Nanobody substitutions at an Aha1-like domain

A single tryptophan, set in a helix, stands out at the site considered here, among tyrosines, phenylalanines, methionines and charged side chains. The target is the Activator of Hsp90 ATPase homologue 1/2-like C-terminal domain-containing protein, and the binder is a nanobody. All structures and outcomes here come from computation, with no affinity measured.

Target sequence: METIETLEFKIRIKASAEKVWSVLWNDETYKKWTGAFCEGSYAVSDWNEGDKIHFMSPNGEGMNSIIEKKTPNEYMAFKHLGEIKDFKELPIDDETKKWSGAMETYRLTVDDEFTDLVAQVDVVEKYIDYFKEAFPKGLETVKELSEK

Starting nanobody: EVQLVESGGGVVQPGRSLRLSCAASGFSVRGSFMHWVRQAPGKGLEWIGNIFTGNVKHYNPSLKSLVTISRDDSTNTLYLQMNSLRAEDTAIYYCAREFAPFFFYRRNGLSADYWGKGTLVTVSS

Folding the sequences together gives this model.
């Protein structure tokens, strides 16, 4: 099994949890804050708990995932299952099994006029330093969009 | 505009060493996934290795003992050091910027959004 580490990122936002939630998971704003990782990234899903979700790059690569838990305005959990290449899901083979089941979670906690956002992501060693740099930039964009 | 320019290629004797450079402009190599890739005559692309922020490096296992990737953030330049060169190392060598993924699904991917023009290395006996 590949070495996987859970990274945690926190940001305090002066906005309602409902507003932060909308910025995170609305298609228009989702593309904006995830653009910090990958310009043109998007998601394809019906966005219900238990639904499939494809996290896509414009080049046809992405992740085949499931919405493991969704508590509106409070908690979102994604479980990453496999790769997408050329806009098609790849089989879950031995290489994919090294990381399949990795989690990405977002929790919102209300504190008066503030919402505290905590993101946790399971990351393979190869990308730890990348996400340590990129994730805070994405979260700053969430903050900026929410506080408008 | 993003631009990558490789240099340092040429004709070298077997057993010698060579260092290639890749000068980047329009973005910072420090915060990017940078790769070296080569293409021997009549063959497909062969991934050599990459470098990430914090000097984290990964190499093609078949080349790991022969190559070293480094970068100089102050000159925005990527380097490939190659040792004990063999005739089979004759190739065009490219640097490339990885399409920065939101996801961690990339193993040893060559999903690059920008490529250099390449520099030819000929290992001649």
């Amino acid at each position: 099994m590949e070495t996987i580490e859970t990274l945690e990122f926190k940001i305090r936002i002066k906005a309602s949890a409902e507003k932060v939630w909308s910025v995170l998971w609305n298609d228009e704003t989702y593309k904006k804050w995830t653009g910090a990782f990958c310009e043109g990234s998007y998601a394809v899903s019906d966005w219900n708990e238990g639904d499939k979700i494809h996290f896509m790059s414009p080049n046809g690569e992405g992740m085949n995932s499931i919405i493991e838990k969704k508590t509106p305005n409070e908690y979102m959990a994604f479980k990453h299952l496999g790769e997408i290449k050329d806009f098609k899901e790849l089989p879950i083979d031995d290489e994919t099994k090294k990381w399949s089941g990795a989690m990405e979670t977002y929790r919102l906690t209300v504190d008066d006029e503030f919402t505290d956002l905590v993101a946790q992501v399971d990351v393979v060693e190869k990308y730890i330093d990348y996400f340590k740099e990129a994730f805070p930039k994405g979260l700053e964009t969430v903050k900026e969009l929410s506080e408008k | 505009e993003v631009q990558l320019v490789e240099s340092g290629g040429g004709v070298v004797q077997p057993g010698r060493s060579l260092r290639l450079s890749c000068a980047a402009s329009g973005f910072s190599v420090r915060g990017s996934f940078m790769h070296w890739v080569r293409q021997a005559p009549g063959k497909g692309l062969e991934w050599i290795g990459n470098i990430f922020t914090g000097n984290v490096k990964h190499y093609n296992p078949s080349l790991k003992s022969l190559v070293t990737i480094s970068r100089d953030d102050s000159t925005n330049t990527l380097y490939l050091q190659m040792n004990s060169l063999r005739a089979e190392d004759t190739a065009i060598y490219y640097c490339a910027r990885e399409f920065a993924p939101f996801f961690f699904y990339r193993r040893n991917g060559l999903s690059a959004d920008y490529w250099g023009k390449g520099t030819l290395v000929t290992v001649s006996s």

Numbering runs sequentially along each chain, with no antibody scheme. Each step makes substitutions in the parent, the best design so far. Binder positions lie in CDR3, the third binding loop, unless noted. The starting nanobody cannot be placed reliably on the target.

Step 1. What happens on changing arginine 106 to serine and arginine 107 to lysine?

Result: Predicted affinity falls, and the parent stays. The loop gives up one positive charge, but neither design has a dependable pose, so contacts cannot explain the loss.

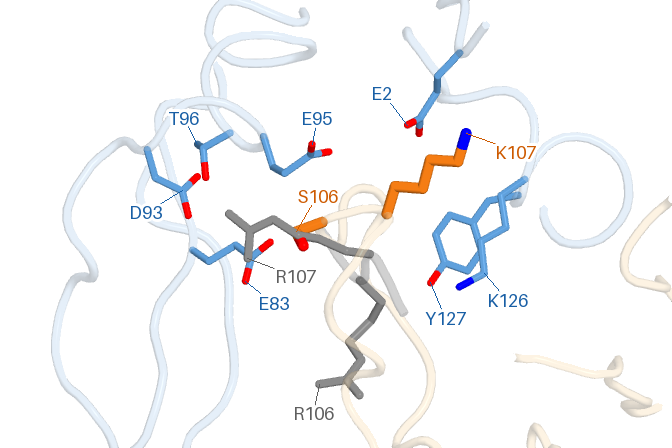
Arginine 106 to serine and arginine 107 to lysine, with old side chains gray, new ones orange and target residues, including Glu2, Glu83 and Glu95, blue. Here and below, any dashes link polar atoms that lie close in one sampled model; only those that persist from model to model count as bonds in the text.

Step 2. What about proline 101 to glycine with arginine 107 to threonine?

Result: The pair is predicted to be neutral and is not kept. Glycine allows more backbone freedom and threonine removes a charge, yet the placement remains uncertain.

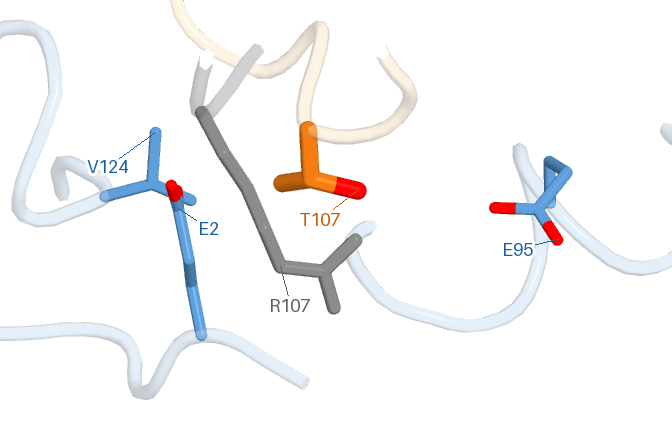
Arginine 107 to threonine, with the old binder laid onto the new pose, beside target Glu2, Glu95 and Val124.

Step 3. How do phenylalanine 99 to lysine and alanine 100 to tyrosine fare?

Result: The variant scores below the parent and is dropped. It moves an aromatic ring along the loop and adds a charge, with no trustworthy pose to show which matters.

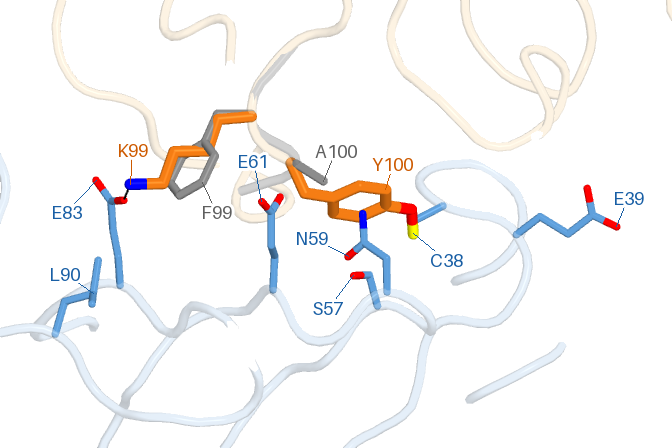
Phenylalanine 99 to lysine and alanine 100 to tyrosine, with the old binder laid onto the new pose, beside target Cys38, Ser57 and Asn59.

Step 4. What follows from tyrosine 105 to asparagine and serine 111 to aspartate?

Result: This design underperforms in silico and is set aside. A large ring becomes a small amide and an acid is added, but the binding mode is still unresolved.

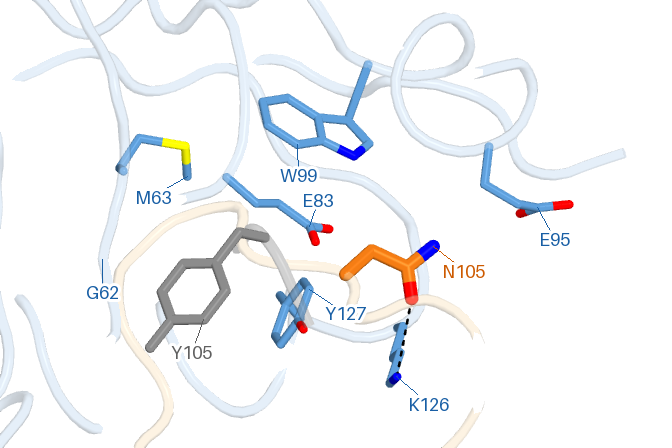
Tyrosine 105 to asparagine, with target Met63, Glu83 and Trp99.

Step 5. What do arginine 106 to leucine and arginine 107 to aspartate do?

Result: They are predicted to be deleterious, so the starting design remains the parent. As in step 1, losing positive charge may suit this acid-rich target poorly, though no reliable contacts support that inference.

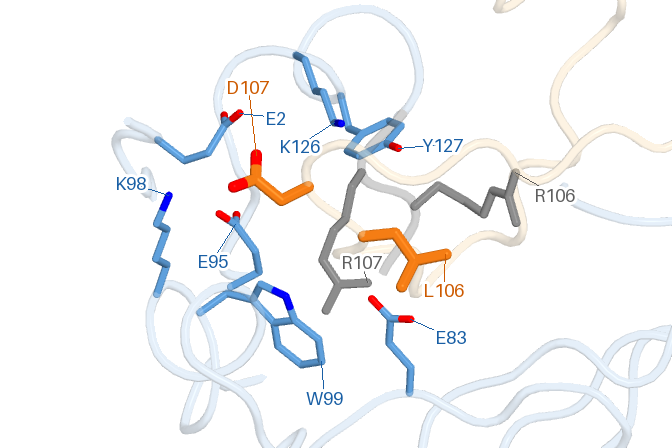
Arginine 106 to leucine and arginine 107 to aspartate, with target Glu2, Glu83 and Lys98.

Step 6. What comes of alanine 100 to proline and phenylalanine 103 to asparagine?

Result: Predicted affinity rises sharply, and the variant becomes the parent. A well-defined pose appears, with binder Pro100 against target Cys38. Binder Asn103 lies on the target's strand residues Gly62 and Met63 and hydrogen-bonds to its Glu83. Proline may steady the loop, while a small amide may suit this partly polar spot better than a phenyl ring. Neither substitution can be credited alone.

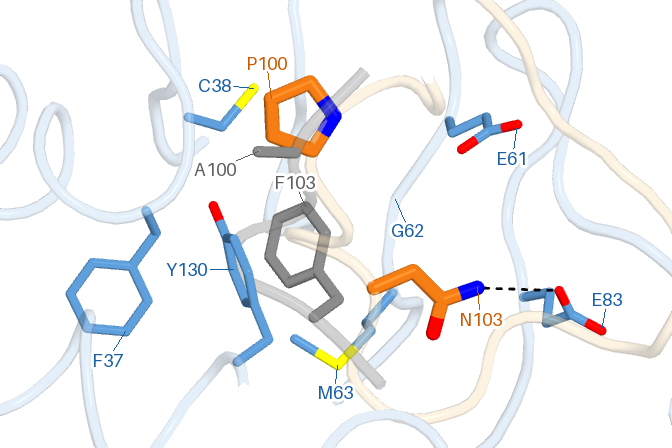
Alanine 100 to proline and phenylalanine 103 to asparagine, with target Cys38, Gly62, Met63 and Glu83.

Step 7. How does the design respond to glutamate 98 to tryptophan and phenylalanine 99 to tyrosine?

Result: It is a much poorer predicted binder and is discarded. In the parent, Glu98 hydrogen-bonds to target Tyr127, and Phe99 rests against target Cys38, Ser57, Pro58 and Asn59. The variant has no settled pose. Tryptophan cannot accept a hydrogen bond as glutamate does, and either enlarged side chain might crowd the interface.

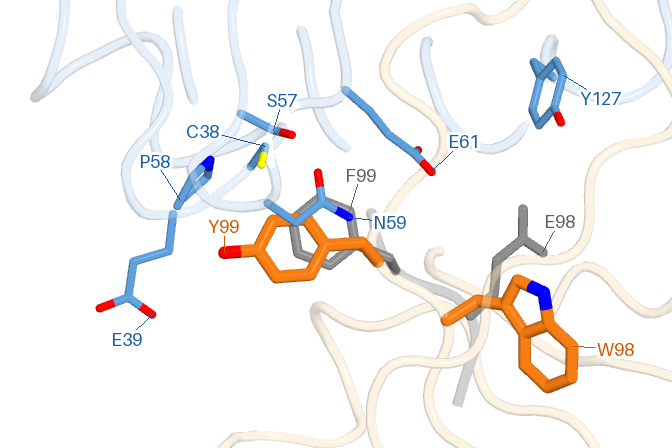
Glutamate 98 to tryptophan and phenylalanine 99 to tyrosine, with target Cys38, Pro58 and Tyr127.

Step 8. What is the effect of proline 101 to methionine and tyrosine 105 to valine?

Result: The variant scores far below the parent, which stays. Binder Pro101 had touched target Tyr127 and Tyr130. Binder Tyr105 had nestled among target Ile4, Met63, His80, Trp99, Ala102, Asp122 and Val124, hydrogen-bonding to the Asp122 backbone. The pose is now uncertain, perhaps because valine is too short to fill that pocket or because methionine loosens the loop.

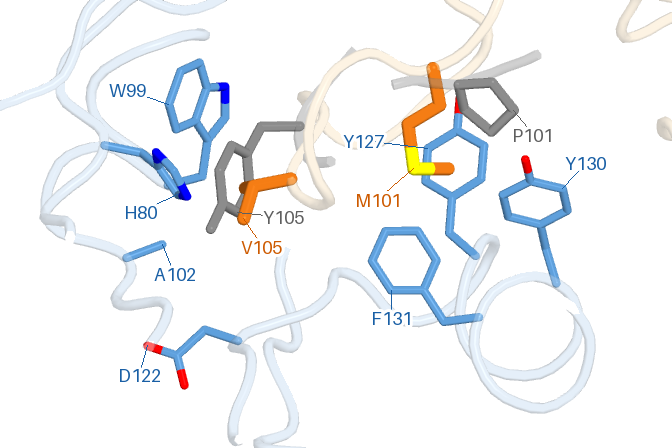
Proline 101 to methionine and tyrosine 105 to valine, with target His80, Trp99, Tyr127 and Tyr130.

Step 9. What about phenylalanine 102 to glutamine with asparagine 108 to glutamine?

Result: Predicted affinity falls steeply, and neither is kept. The parent's Phe102 occupies a largely hydrophobic patch of target Tyr30, Thr34, Phe37, Cys38, Ser41, Phe55 and Met56, whereas its Asn108 only grazes target Glu2 and Lys126. A polar amide in that patch is a plausible reason the variant cannot be placed, although the substitutions are not separated.

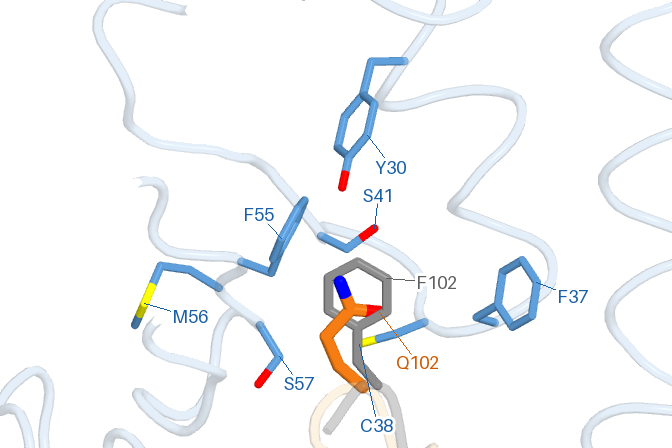
Phenylalanine 102 to glutamine, with target Tyr30, Phe37, Phe55 and Met56.

Step 10. How do glycine 54 to tyrosine, in CDR2, and glycine 109 to tyrosine fare?

Result: The variant outperforms the parent in silico and replaces it. Neither glycine had a lasting contact. Binder Tyr54 now lies against the target's helical Tyr130, Glu133, Ala134 and Lys137 and hydrogen-bonds to its Ala36 backbone, while binder Tyr109 meets target Lys126. The rings probably help by covering more surface, including the hydrocarbon stems of charged residues.

The pose also shifts. Binder Phe52 moves from target Asp129 and Tyr130 to Lys126 and Tyr127, binder Val56 reaches target Tyr130, and binder Pro100 leaves target Cys38.

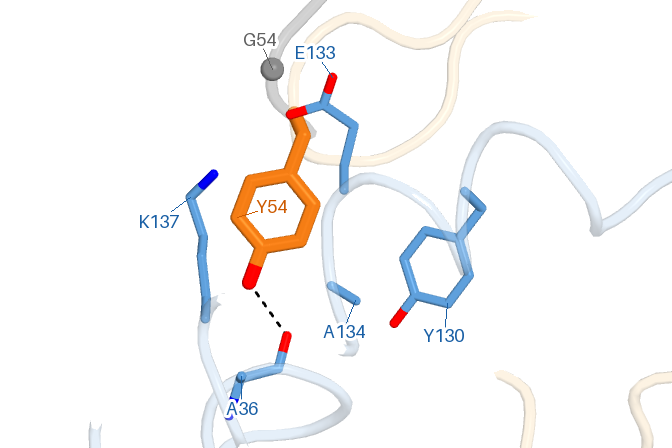
Glycine 54 to tyrosine, with the old binder laid onto the new pose, beside target Ala36, Tyr130, Glu133 and Lys137.

Step 11. What follows from tyrosine 54 to leucine and tyrosine 105 to glycine?

Result: The pair is predicted to be strongly deleterious and is dropped. The binder gives up one ring beside target Tyr130 and Lys137 and another beside target Met63 and Trp99, and no clear pose survives. Glycine would leave the Trp99 pocket empty, so leucine's own effect is hard to judge.

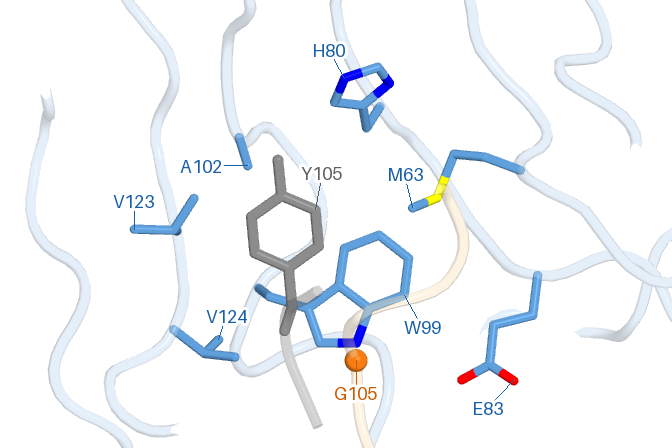
Tyrosine 105 to glycine, with target Met63, His80 and Trp99.

Step 12. What do glutamate 98 to tyrosine and tyrosine 105 to alanine do?

Result: They give a far poorer predicted binder, and the parent stands. Its Glu98 forms a salt bridge with target Lys126 and a hydrogen bond to target Tyr127. Tyrosine cannot supply that charge, and alanine offers the Trp99 pocket only a methyl group. Either loss could explain why the placement becomes unreliable.

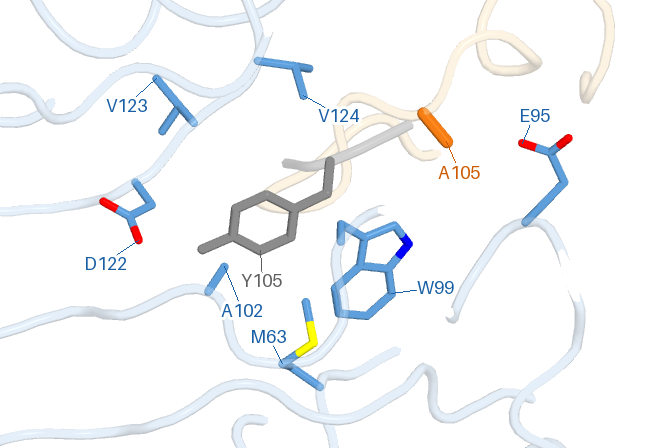
Tyrosine 105 to alanine, with the variant laid onto the earlier design's pose, beside target Met63, Trp99 and Asp122.

Step 13. What comes of tyrosine 54 to tryptophan and asparagine 108 to aspartate?

Result: The variant scores below the parent and is not kept. Binder Trp54 retains the hydrogen bond to the target's Ala36 backbone but trades packing against Tyr130 for Ala36, while binder Phe52 picks up Tyr130. Binder Asp108 preserves a backbone hydrogen bond to target Lys126. Binder Arg107 comes close to the like-charged target Lys98. That repulsion or the altered ring fit may account for the decline.

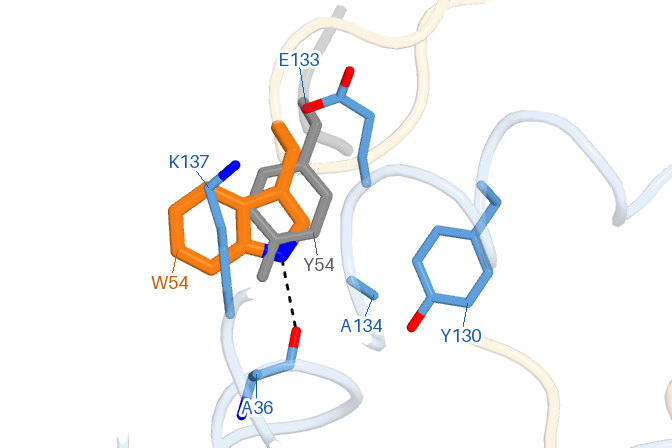
Tyrosine 54 to tryptophan, with target Ala36, Tyr130, Glu133 and Lys137.

Step 14. What happens with phenylalanine 33 to leucine, in CDR1, and tyrosine 105 to alanine?

Result: Predicted affinity falls a long way, leaving the parent in place. Binder Phe33 had leaned on target Tyr127 and Tyr130, and the variant lacks a credible pose. Alanine 105 recurs from step 12, which points toward the emptied Trp99 pocket without clearing leucine.

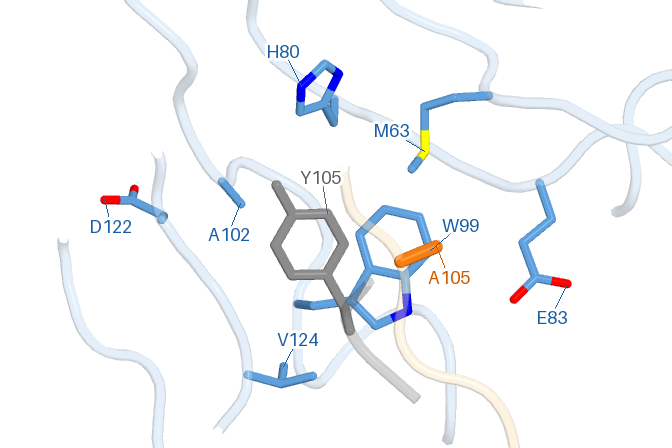
Tyrosine 105 to alanine, with target Met63, His80, Trp99 and Ala102.

Step 15. What is the effect of phenylalanine 104 to tyrosine and arginine 107 to threonine?

Result: The variant scores about level with the parent, which is retained. Binder Tyr104 keeps the backbone-to-backbone hydrogen bond with target Val124 and still touches Phe131, but leaves Tyr127 and Tyr130. Binder Thr107 rests on target Glu2, where arginine had hydrogen-bonded to target Thr3 and touched Val124. Target Tyr127 gains binder Pro101 but loses binder Phe33 and the hydrogen bond from Glu98, and binder Asn103 leaves target Met63. These losses do not explain the even outcome.

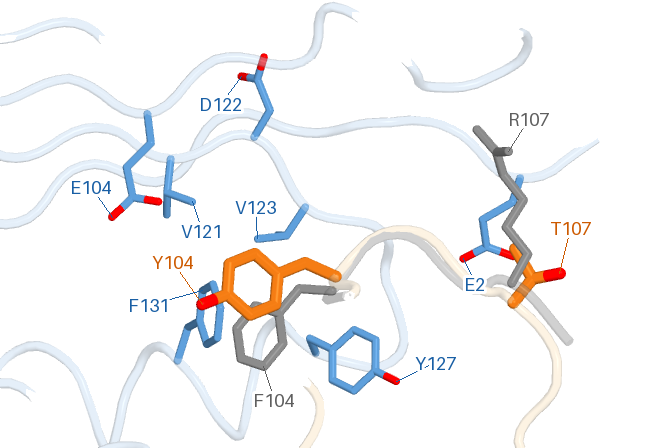
Phenylalanine 104 to tyrosine and arginine 107 to threonine, with target Glu2, Tyr127 and Phe131.

Step 16. How do phenylalanine 102 to proline and tyrosine 105 to phenylalanine fare?

Result: Together they are predicted to be neutral and are not carried forward. Binder Phe105 stays among target Met63, His80, Trp99, Ala102 and Asp122, without the Val123 contact or the hydrogen bond to Asp122, suggesting that the ring matters more than its hydroxyl. Binder Pro102 keeps target Phe55, Met56 and Ser57, exchanging Cys38 and Ser41 for Gly62. Being nonpolar, it may fit where glutamine might not. Binder His58 also gains a hydrogen bond to target Asp129.

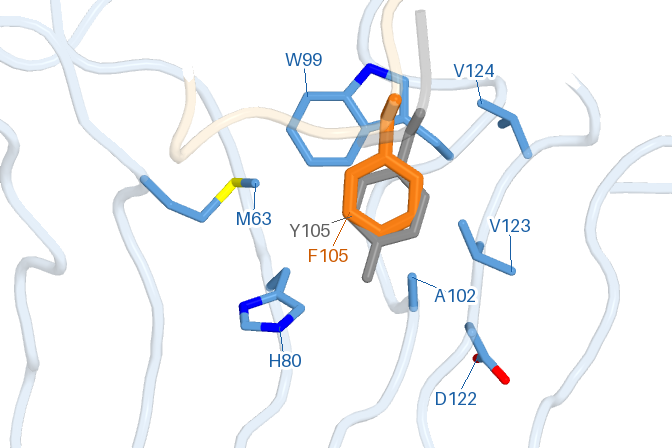
Tyrosine 105 to phenylalanine, with target Met63, His80, Trp99 and Asp122.

Step 17. What about histidine 58 to glutamine, in CDR2, with phenylalanine 104 to tryptophan?

Result: The pair is predicted to be beneficial, and both are kept. Binder His58 had only brushed target Lys126 and Asp129, whereas Gln58 lies against Lys126 and hydrogen-bonds to its backbone. Binder Trp104 holds target Tyr127, Tyr130 and Phe131 and reaches Phe37, although the backbone bond with Val124 disappears. The larger ring may fill this aromatic cluster better, but the gain could come from either substitution.

Elsewhere, binder Phe52, Pro100 and Asn103 gain target Tyr130, Cys38 and Gly62, respectively. Asn103 leaves target Glu83, and target Tyr127 loses its contact with binder Phe33 and its hydrogen bond with binder Glu98.

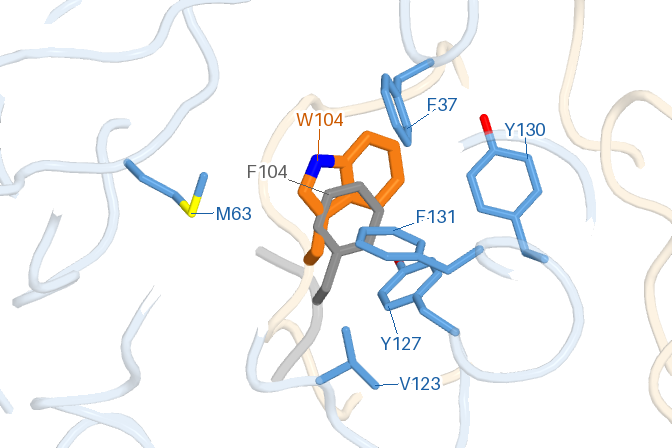
Phenylalanine 104 to tryptophan, with target Phe37, Tyr127, Tyr130 and Phe131.

The best design overall combines steps 6, 10 and 17, carrying Tyr54, Gln58, Pro100, Asn103, Trp104 and Tyr109. It is a far better predicted binder than the start, with a confidently modelled interface.

Final nanobody: EVQLVESGGGVVQPGRSLRLSCAASGFSVRGSFMHWVRQAPGKGLEWIGNIFTYNVKQYNPSLKSLVTISRDDSTNTLYLQMNSLRAEDTAIYYCAREFPPFNWYRRNYLSADYWGKGTLVTVSS

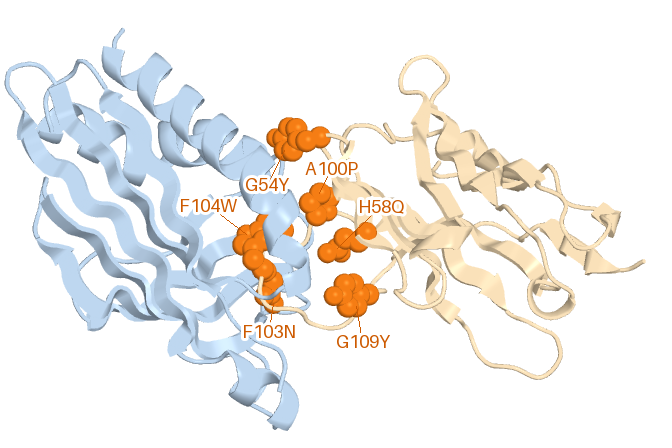
The whole final complex, with the target pale blue, the binder pale orange and side chains that differ from the start as orange spheres.

Against this target, the predictions favor a CDR3 that sets rings into neighbouring hydrophobic patches. Binder position 105 suits tyrosine or phenylalanine beside target Trp99, and 104 suits tryptophan among target Phe37, Tyr127, Tyr130 and Phe131. Position 102 appears to need a nonpolar side chain near target Phe55 and Met56, while binder Phe99 covers target Ser57 to Asn59. Proline at 100 and asparagine at 103 are favored together, as the pair with which a defined pose emerges.

Around that core, the predictions favor binder Tyr54 against the target's helical surface near Glu133, with binder Phe33, Phe52 and Val56 around target Tyr130, and binder Gln58, Asn108 and Tyr109 around target Lys126. Binder Arg106 forms salt bridges with target Glu61 and Glu83. Binder Arg107 pairs with target Glu2, though threonine appears tolerated there in earlier parents.

The predictions disfavor designs with a small or nonaromatic residue at 105, a bulky ring at 98, glutamine at both 102 and 108, or a replacement for Arg106. Because every substitution comes with a partner, these preferences remain inferences, best supported for the aromatic ring at 105.